# Reading a nanobody interface on a TorD/DmsD chaperone

## The starting design and its footing

The starting design is a nanobody (VHH) that rests across the helices and a neighboring loop of a TorD/DmsD family molecular chaperone from Adlercreutzia equolifaciens. Every structure and outcome described here comes from computation, and none from measurement.

Target sequence: MEDSKKTASCPSDVEAQVAELEQAHVMMSLVGFALSAEPEEQLVKSLVGEDLWHELPYGGARRECVWGADRLNRWQLKARINSPADETTCLREEWFRSLAGPTVPLAPPWESVYREAGNRLFTDSTREVRAAFRAHGLEFEKKNREPDDHIGLMLSFLAVLAGREAEAVEAGDEETARSLQKDQADFIDNHVLTFVDEWAAAMAEKSDSDFYAGMALLACGLVKERRAQLEEELSDSEDAGATSGADGECCKEAVSCAC

Starting nanobody sequence: EVQLVESGGGLVQAGGSLRLSCAASGRTDRIVIMGWFRQAPGKERTFVARIFILFGETYYADSVKGRFTISRDNAKNTVYLQMNSLKPEDTAIYYCAARPLSQLKGAESYWGQGTQVTVSS

Co-folded model of the target and the binder:
Amino acid sequence: MEDSKKTASCPSDVEAQVAELEQAHVMMSLVGFALSAEPEEQLVKSLVGEDLWHELPYGGARRECVWGADRLNRWQLKARINSPADETTCLREEWFRSLAGPTVPLAPPWESVYREAGNRLFTDSTREVRAAFRAHGLEFEKKNREPDDHIGLMLSFLAVLAGREAEAVEAGDEETARSLQKDQADFIDNHVLTFVDEWAAAMAEKSDSDFYAGMALLACGLVKERRAQLEEELSDSEDAGATSGADGECCKEAVSCAC
Amino acid sequence: EVQLVESGGGLVQAGGSLRLSCAASGRTDRIVIMGWFRQAPGKERTFVARIFILFGETYYADSVKGRFTISRDNAKNTVYLQMNSLKPEDTAIYYCAARPLSQLKGAESYWGQGTQVTVSS
């Protein structure tokens, strides 16, 4: 049996970047769906059965992600006692109270609620968000005529763009990748960071749901991690991508420390 | 743990079509990404197509856009690659890959054994 050490090269910078974009895509998609859609039994079964919350594939060092994961671990422990059908019923009630109810939700998930309540005059944030979606050929299906500026839809949008960025990176299409990176960063700066802290705090303080409070904290942390990743990506583009390492980890450490 | 079996490869004339299948078996817990890669003789394995299983979003290498379509049948834990307008440059061993949610952080994948596609001029 050959178990000898092999001199394996690290993933290329491209491979490492694509893997991180895939991680971001999956996490933002999952959280976006959990916030924007009425819970279904299949999702509950999947999330109860996975050991995801102990070691997040993306954003795990972010404090809001740590807080969110802690709440989701608590949810998971309790959920394992219930049947999936009973837990789904509980989550539906929590979702309606917290995010979607016919009365005012405990933590309204729309940017316009937070910006239009301010003392400043604003352009229509809902129109700006819709325009951003349409600029990328996206239109999200909704049951009601809700505004597009829903945090769950914003996460879904960012997830799609992260996937398209991965596609461009794999193709070596630096111009398209940079354009997507700028659009993602601008969208986060102009439409998500404007309210996500206040919304997540409201959810964590007002909701009795470990699941939805956890998802809100996680959403906040994931967006902040994605924004930091985009800052690094855009900075690396300016440096003409002179990363020389054969190891993604070594390349990161070569930027900040010896490897 | 997860085993992937590709099928549907073969010999086809330029301009023809083939449909590859990748069936997943064993512990198919929460596979979140499946995809196709290919390796031409003497070349590195390269990305062809990717599908994110939860919501069905698909992505393609530039060289195959408009000609290849990746799709899924969740009931059978199977992913397909419909390859149309085949060119000699598409000749390669095609590998299926899958990534479960629990291993997503490590960027590691389960791989199939590959299926040969040969496109004659």
């Amino acid at each position: 049996m050959e178990d000898s050490k092999k001199t394996a090269s690290c993933p290329s910078d491209v491979e490492a970047q694509v893997a991180e974009l895939e991680q971001a895509h999956v996490m933002m998609s999952l959280v976006g769906f959990a916030l924007s859609a009425e819970p279904e039994e299949q999702l509950v079964k999947s999330l109860v059965g996975e050991d995801l919350w102990h070691e997040l594939p993306y954003g795990g060092a972010r404090r809001e992600c740590v807080w969110g994961a802690d709440r989701l671990n608590r949810w998971q422990l309790k959920a394992r006692i219930n049947s999936p059908a009973d837990e789904t019923t509980c989550l539906r009630e929590e979702w309606f109270r917290s995010l979607a109810g016919p009365t005012v939700p405990l933590a309204p998930p729309w940017e316009s609620v937070y910006r239009e309540a301010g003392n400043r005059l604003f352009t229509d944030s809902t129109r700006e968000v819709r325009a951003a979606f349409r600029a990328h050929g996206l239109e999200f299906e909704k049951k009601n005529r809700e505004p597009d500026d829903h945090i769950g839809l914003m996460l879904s949008f960012l997830a799609v763009l992260a996937g398209r960025e991965a596609e461009a990176v794999e193709a070596g299409d630096e111009e398209t990748a940079r354009s997507l990176q700028k659009d993602q960063a601008d969208f986060i700066d102009n439409h998500v960071l404007t309210f996500v802290d206040e919304w997540a705090a409201a959810m964590a303080e007002k909701s009795d749901s470990d699941f939805y409070a956890g998802m809100a904290l996680l959403a906040c942390g994931l967006v902040k991690e994605r924004r930091a990743q985009l800052e690094e990506e855009l900075s690396d583009s300016e440096d003409a991508g002179a990363t020389s390492g054969a190891d993604g980890e070594c390349c990161k450490e070569a930027v900040s420390c010896a490897c | 743990e997860v085993q992937l079996v590709e099928s549907g490869g073969g010999l086809v004339q330029a301009g023809g079509s083939l449909r590859l299948s990748c069936a997943a078996s064993g512990r198919t817990d929460r596979i979140v990404i499946m995809g196709w890669f290919r390796q031409a003789p003497g070349k590195e394995r390269t990305f062809v197509a990717r599908i994110f299983i939860l919501f069905g979003e698909t992505y393609y290498a530039d060289s195959v856009k408009g000609r290849f379509t990746i799709s899924r049948d969740n009931a059978k834990n199977t992913v397909y690659l419909q390859m149309n307008s085949l060119k000699p440059e598409d000749t390669a061993i095609y590998y299926c890959a899958a990534r479960p949610l629990s291993q997503l952080k490590g960027a590691e994948s389960y791989w199939g054994q590959g299926t040969q596609v040969t496109v004659s001029s």

Residues are numbered sequentially along each chain, without a special antibody scheme.

The site is rich in glutamates. The nanobody's Arg50 and Arg99 form salt bridges with target Glu22, while its Ile33 and Phe52 lie against that residue and target Val26. On one side, binder Tyr59 and the nearby framework meet the helix carrying target Glu167 and Glu170. On the other, Leu104 and Lys105 of CDR3 reach target Gln23 and the loop holding Glu55 and Pro57.

Each variant carries one mutation in the nanobody and is compared with the incumbent, the best design up to that point.

## Around the perimeter of the site

Q: What happens when Ser109, in CDR3, is changed to Asn?

A: The mutation is computed to be favorable, and this variant becomes the incumbent. Neither serine nor asparagine keeps a steady contact with the target here. Elsewhere, binder Leu54 picks up packing against target Leu30. An indirect effect on how the loops sit is conceivable, but the contacts at position 109 do not explain the gain.

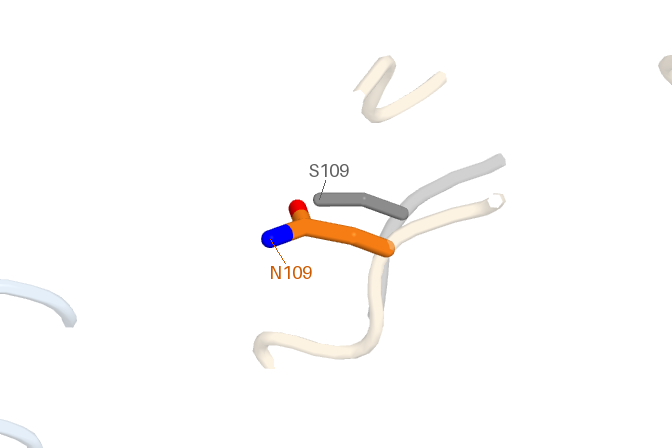
Ser109 to Asn, with no target residue near enough to draw; in the close-ups the old side chain is gray, the new one orange and target residues blue. The close-ups each come from a single predicted structure, whose polar contacts are dashed; a bond that most other predictions lack is treated as absent in the text.

Q: How does Arg30 to Ser, in CDR1, compare?

A: It is computed to be roughly neutral, so the incumbent keeps Arg30. Arginine lies against target Glu50, and serine does too. A positive charge beside a glutamate looks useful, but the two form no salt bridge in this incumbent, which may be why a small polar residue serves about as well.

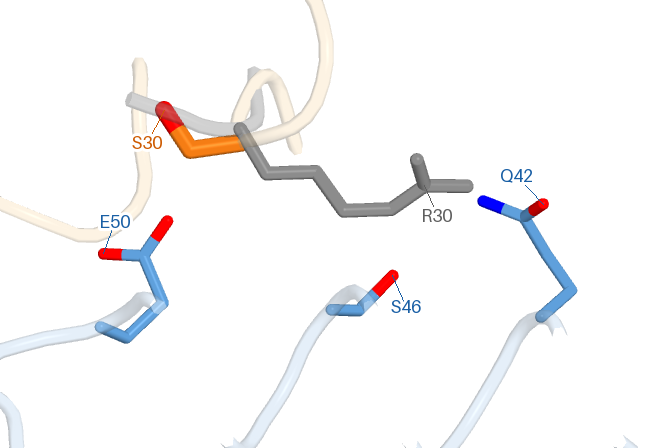
Arg30 to Ser, beside target Gln42, Ser46 and Glu50.

Q: Tyr59, in CDR2, lies next to target Glu167. What does Tyr59 to Arg do?

A: This variant is computed to be strongly unfavorable and is set aside. Tyrosine hydrogen-bonds to the backbone of target Val160 and rests on Gly163, Arg164 and Glu167. Arginine makes a salt bridge with Glu167 and still touches Gly163, but gives up the rest.

The pose also shifts. Binder Phe52 gains target Ser29, while Ile33 leaves target Glu22, and both Phe47 and Arg50 lose target Glu170. Glycine leaves room on a helix for a flat ring to lie close, and the new charge pair apparently cannot replace that fit.

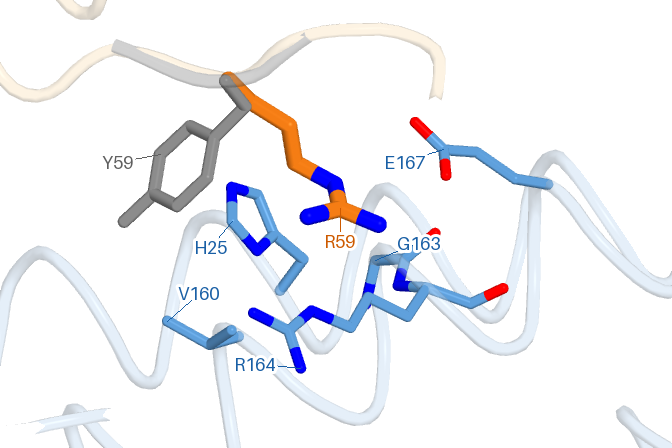
Tyr59 to Arg, with the old binder overlaid on the variant's pose, near target Val160, Gly163, Arg164 and Glu167.

Q: In CDR1, binder Asp29 sits close to target Glu50. What follows from Asp29 to Tyr?

A: The computed effect is strongly unfavorable, and Asp29 stays. The mutation removes a pairing of like charges, which would ordinarily be welcome, but tyrosine finds no steady partner on the target. The pose moves, and binder Lys65 loses its packing on target Glu167. These contacts hardly account for so large a setback; the aspartate may help to shape its own loop.

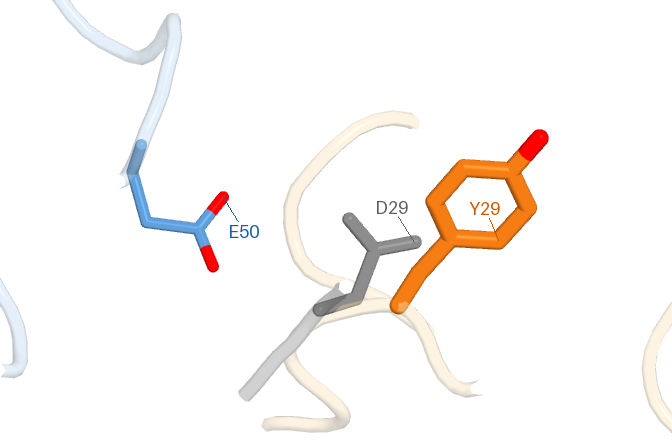
Ser-free detail is omitted in this view of Asp29 to Tyr beside target Glu50.

Q: What about Lys105 to Tyr, in CDR3?

A: It is computed to be highly unfavorable, and the lysine is retained. Lys105 forms a salt bridge with target Glu55, lies along Glu55 and Pro57, and makes a backbone hydrogen bond to target Gln23. The tyrosine variant cannot be placed on the target with confidence, so it has no reliable contacts to compare. A rigid, neutral ring is probably a poor substitute for a flexible chain with a positive tip.

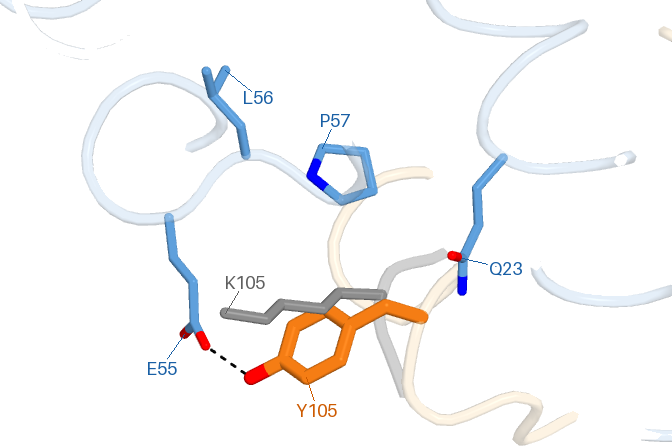
Lys105 to Tyr, with target Gln23, Glu55, Leu56 and Pro57.

## Along the helix bearing target His25 and Val26

Q: Phe52 belongs to CDR2. How does Phe52 to Asn fare?

A: The variant is computed to be strongly unfavorable and is not kept. Phenylalanine covers target Glu22, His25 and Val26, whereas asparagine makes hydrogen bonds to target His25 and Ser29. Binder Tyr59 gains packing on His25 but loses its bond to the target Val160 backbone, Ile33 loses target Glu22, and Ser102 gains a backbone hydrogen bond to target Glu50. The new polar contacts seem a poor exchange for a broad nonpolar surface.

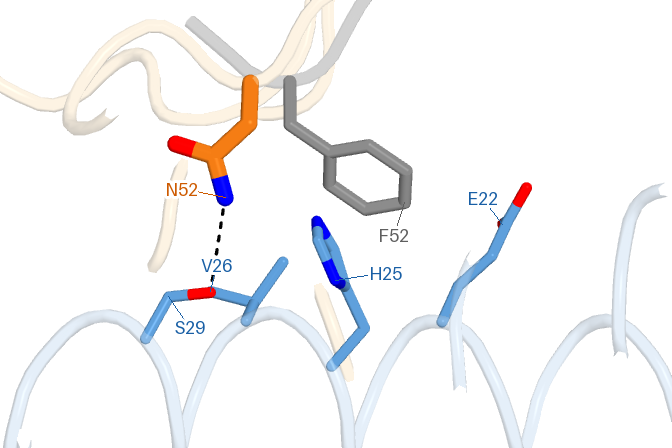
Phe52 to Asn, facing target Glu22, His25, Val26 and Ser29.

Q: And Phe55 to Leu, a little farther along CDR2?

A: Here the change is computed to be favorable, making this variant the incumbent, with Leu55 added to Asn109. Phenylalanine touches target Ser29 and Phe33. Leucine keeps Ser29 and exchanges Phe33 for target Ser156, on another helix. A smaller, branched side chain may settle between the helices more easily while staying hydrophobic.

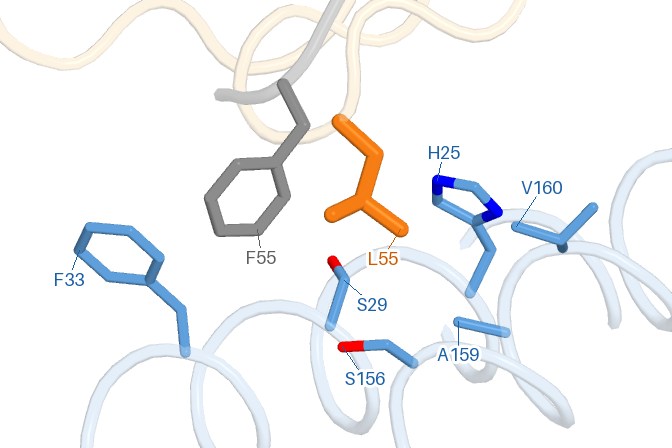
Phe55 to Leu, among target residues including Ser29, Phe33 and Ser156.

Q: What is the effect of Leu101 to Ile, in CDR3?

A: It is computed to make essentially no difference, and Leu101 remains. Both isomers rest against target Glu50 and Leu52, in the loop beside the helix. Moving the branch point preserves size and hydrophobicity, and this spot seems indifferent to the change in shape.

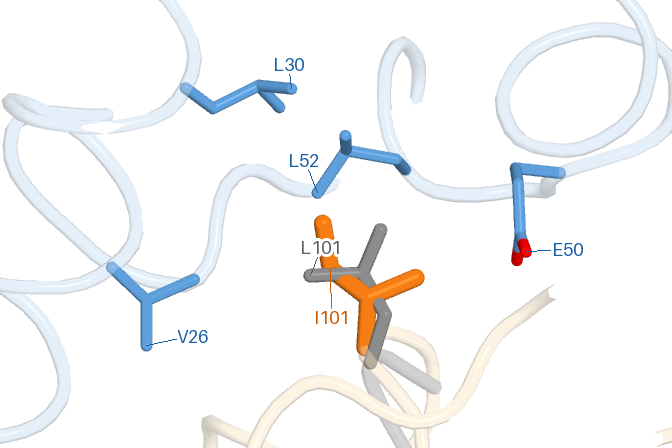
Leu101 to Ile, near target Val26, Leu30, Glu50 and Leu52.

Q: How does the design respond to Ile33 to Val, in CDR1?

A: The result is computed to be strongly unfavorable, so Ile33 stays. Isoleucine sits against target Glu22 and Val26. Valine, one carbon shorter, no longer meets Glu22 and only grazes Val26. The likely lesson is that reach matters here: a chemically conservative mutation can still leave a gap in the middle of an interface.

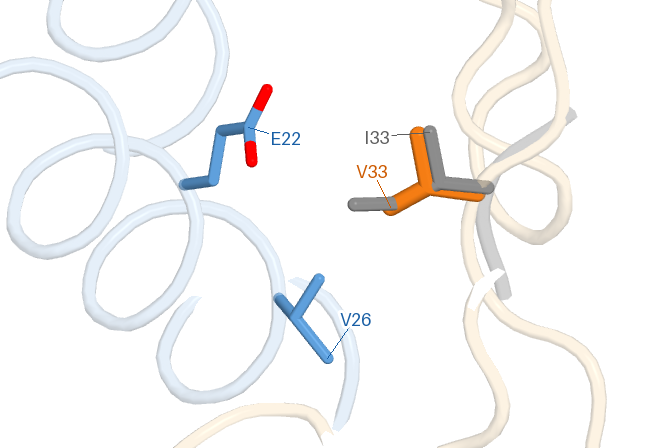
Ile33 to Val, opposite target Glu22 and Val26.

Q: With Leu55 now in the incumbent, what does Phe52 to Asn do?

A: Once more it is computed to be strongly unfavorable, and Phe52 is kept. Asparagine hydrogen-bonds to target His25 and Ser29 and this time also packs on His25, as does binder Tyr59. Yet the ring's contacts with target Glu22 and Val26 are gone. Binder Ile33 also loses target Glu22, Phe47 loses target Glu170, and Leu54 loses target Ser29. Both backgrounds suggest that the ring helps seat its neighbors as well as itself.

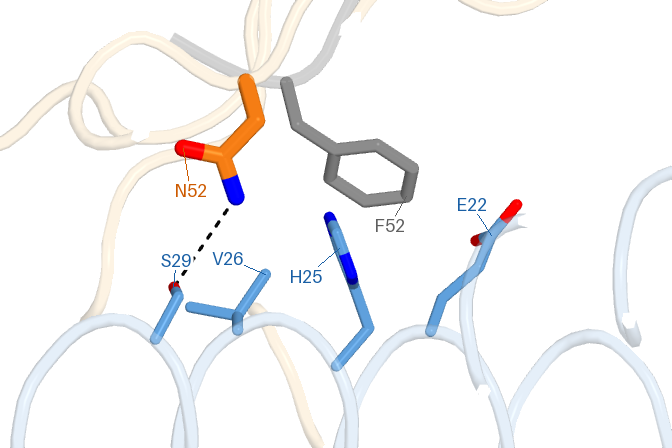
Phe52 to Asn in the Leu55 background, with target Glu22, His25, Val26 and Ser29.

Q: What comes of Leu54 to Trp, also in CDR2?

A: This mutation is computed to be unfavorable and is dropped. Leucine nestles against target Ser29, Leu30 and Phe33. Tryptophan keeps Leu30 and Phe33 and extends to target Leu43 and Ser46, but lets go of Ser29. Its bulky rings may fit the patch less snugly despite touching more of it, though the contacts alone do not settle the cause.

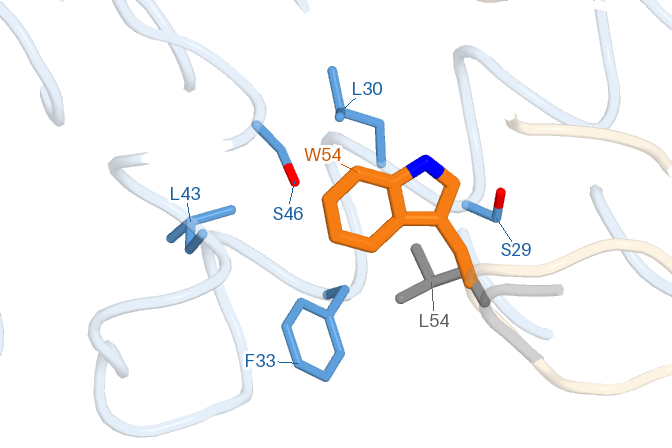
Leu54 to Trp, with target Ser29, Leu30, Phe33, Leu43 and Ser46.

Q: How about Glu57 to Asp, in the same loop?

A: The shorter acid is computed to be favorable, and Asp57 joins Leu55 and Asn109 in a new incumbent. Glu57 hydrogen-bonds to target His25 in the starting design, but in the Leu55 background it only leans on target Val160. Aspartate restores the bond to His25. With the same charge and one less methylene, it plausibly holds its carboxylate at a better distance from the histidine.

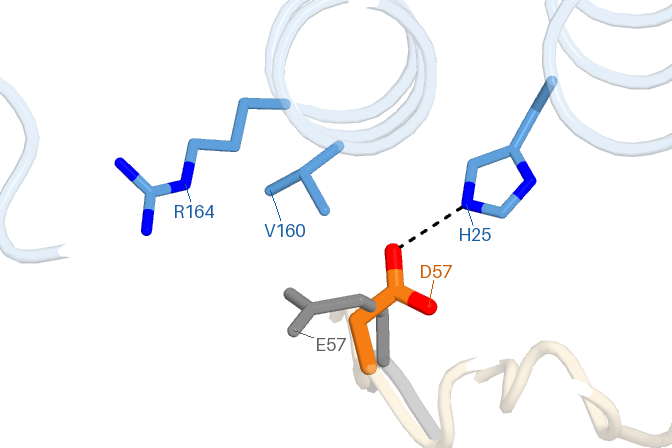
Glu57 to Asp, near target His25, Val160 and Arg164.

## Where CDR3 meets the target

Q: What happens with Lys105 to His?

A: Histidine is computed to be unfavorable, and the incumbent stands. It preserves the backbone hydrogen bond to target Gln23 and the contact with Pro57. It loses the lysine's salt bridge and packing with target Glu55, along with a contact to target Cys259, while binder Lys65 gains packing on target Glu167. Histidine is shorter and mostly uncharged at neutral pH. Together with the tyrosine variant, it suggests that this position needs a long, positive side chain.

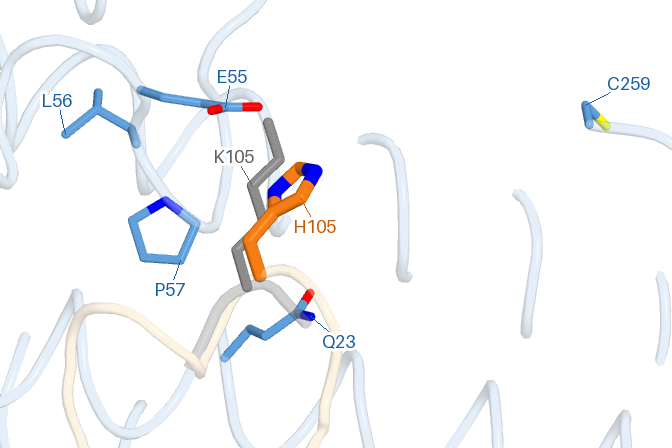
Lys105 to His, with target Gln23, Glu55, Pro57 and Cys259.

Q: How does Ser102 to Tyr turn out?

A: The variant is computed to be highly unfavorable, so Ser102 remains. Serine makes only glancing contact with target Glu50, and the tyrosine variant yields no trustworthy placement. The ring might crowd the interface or disturb the shape of CDR3, but no contacts are available to confirm either. A residue that scarcely touches the target is not necessarily free to change.

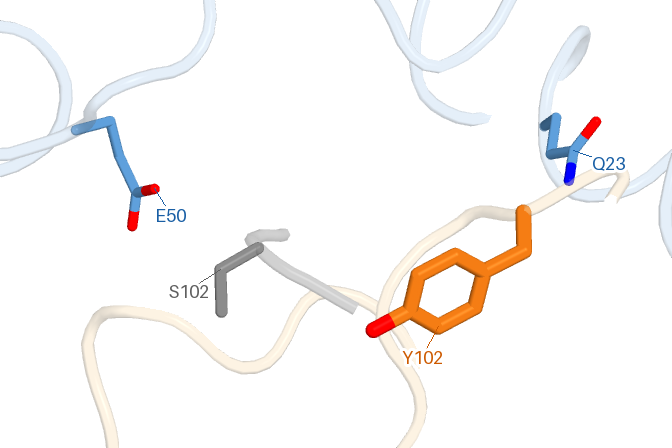
Ser102 to Tyr, overlaid on the incumbent's pose, near target Gln23 and Glu50.

Q: What does Leu104 to Lys do on this acidic surface?

A: Its computed effect is strongly unfavorable, and Leu104 is retained. Leucine fits against target Gln23, Val26 and Pro57 and makes a backbone hydrogen bond to Gln23. Lysine abandons all of these to pack and form a salt bridge with target Glu55. Meanwhile binder Lys105 loses both Glu55 and Pro57, although Arg50 gains packing on target Glu22. The new lysine appears to take over its neighbor's partner while vacating a hydrophobic spot.

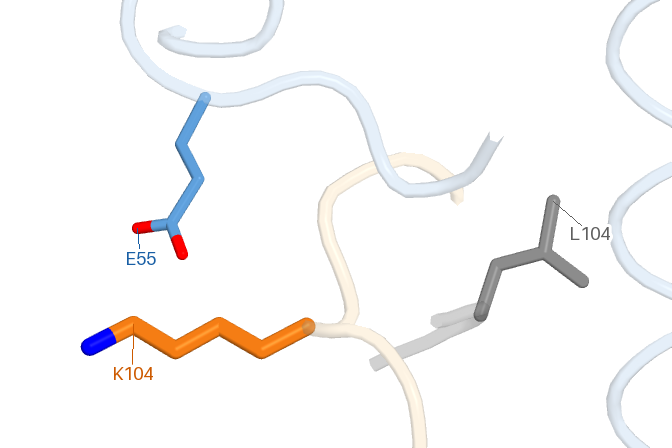
Leu104 to Lys, with the old binder overlaid on the variant's pose, beside target Glu55.

Q: And what of Arg99 to His?

A: It is computed to be strongly unfavorable and is not carried forward. Arginine forms a salt bridge with target Glu22, while the histidine variant's position on the target is too uncertain to interpret. Histidine probably lacks both the reach and the dependable charge to maintain that pairing.

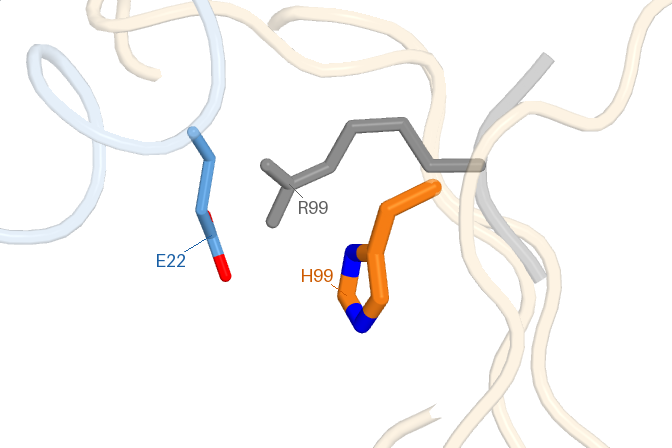
Arg99 to His, overlaid on the incumbent's pose, opposite target Glu22.

## The interface as a whole

The best design overall carries Phe55 to Leu, Glu57 to Asp and Ser109 to Asn. It is computed to be far more favorable than the start, and its interface is predicted with confidence.

Final nanobody sequence: EVQLVESGGGLVQAGGSLRLSCAASGRTDRIVIMGWFRQAPGKERTFVARIFILLGDTYYADSVKGRFTISRDNAKNTVYLQMNSLKPEDTAIYYCAARPLSQLKGAENYWGQGTQVTVSS

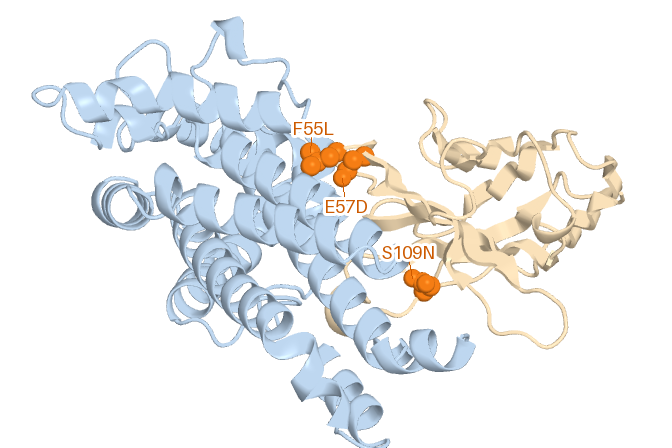
The whole final complex, with the target in pale blue, the binder in pale orange and the side chains that differ from the start as orange spheres.

The predictions favor a well-filled nonpolar center, with binder Ile33, Phe52 and Leu104 gathered around target Val26, and the ring of binder Tyr59 lying over target Gly163. In CDR2 they prefer leucine to the aromatics tried at positions 54 and 55, and a short acid at 57 to meet target His25. They also favor long, positive side chains at 99 and 105, paired with target Glu22 and Glu55. Binder Arg50 and Lys65 make further salt bridges in the model, though neither is tested by mutation.

Binder positions 30 and 101 tolerate the substitutions tried, and Asn109 is preferred for reasons that remain unclear. The predictions argue against shortening Ile33, placing tyrosine at 29 or 102, and giving up the packing at 52, 59 or 104 for a new hydrogen bond or salt bridge, however inviting the target's glutamates look.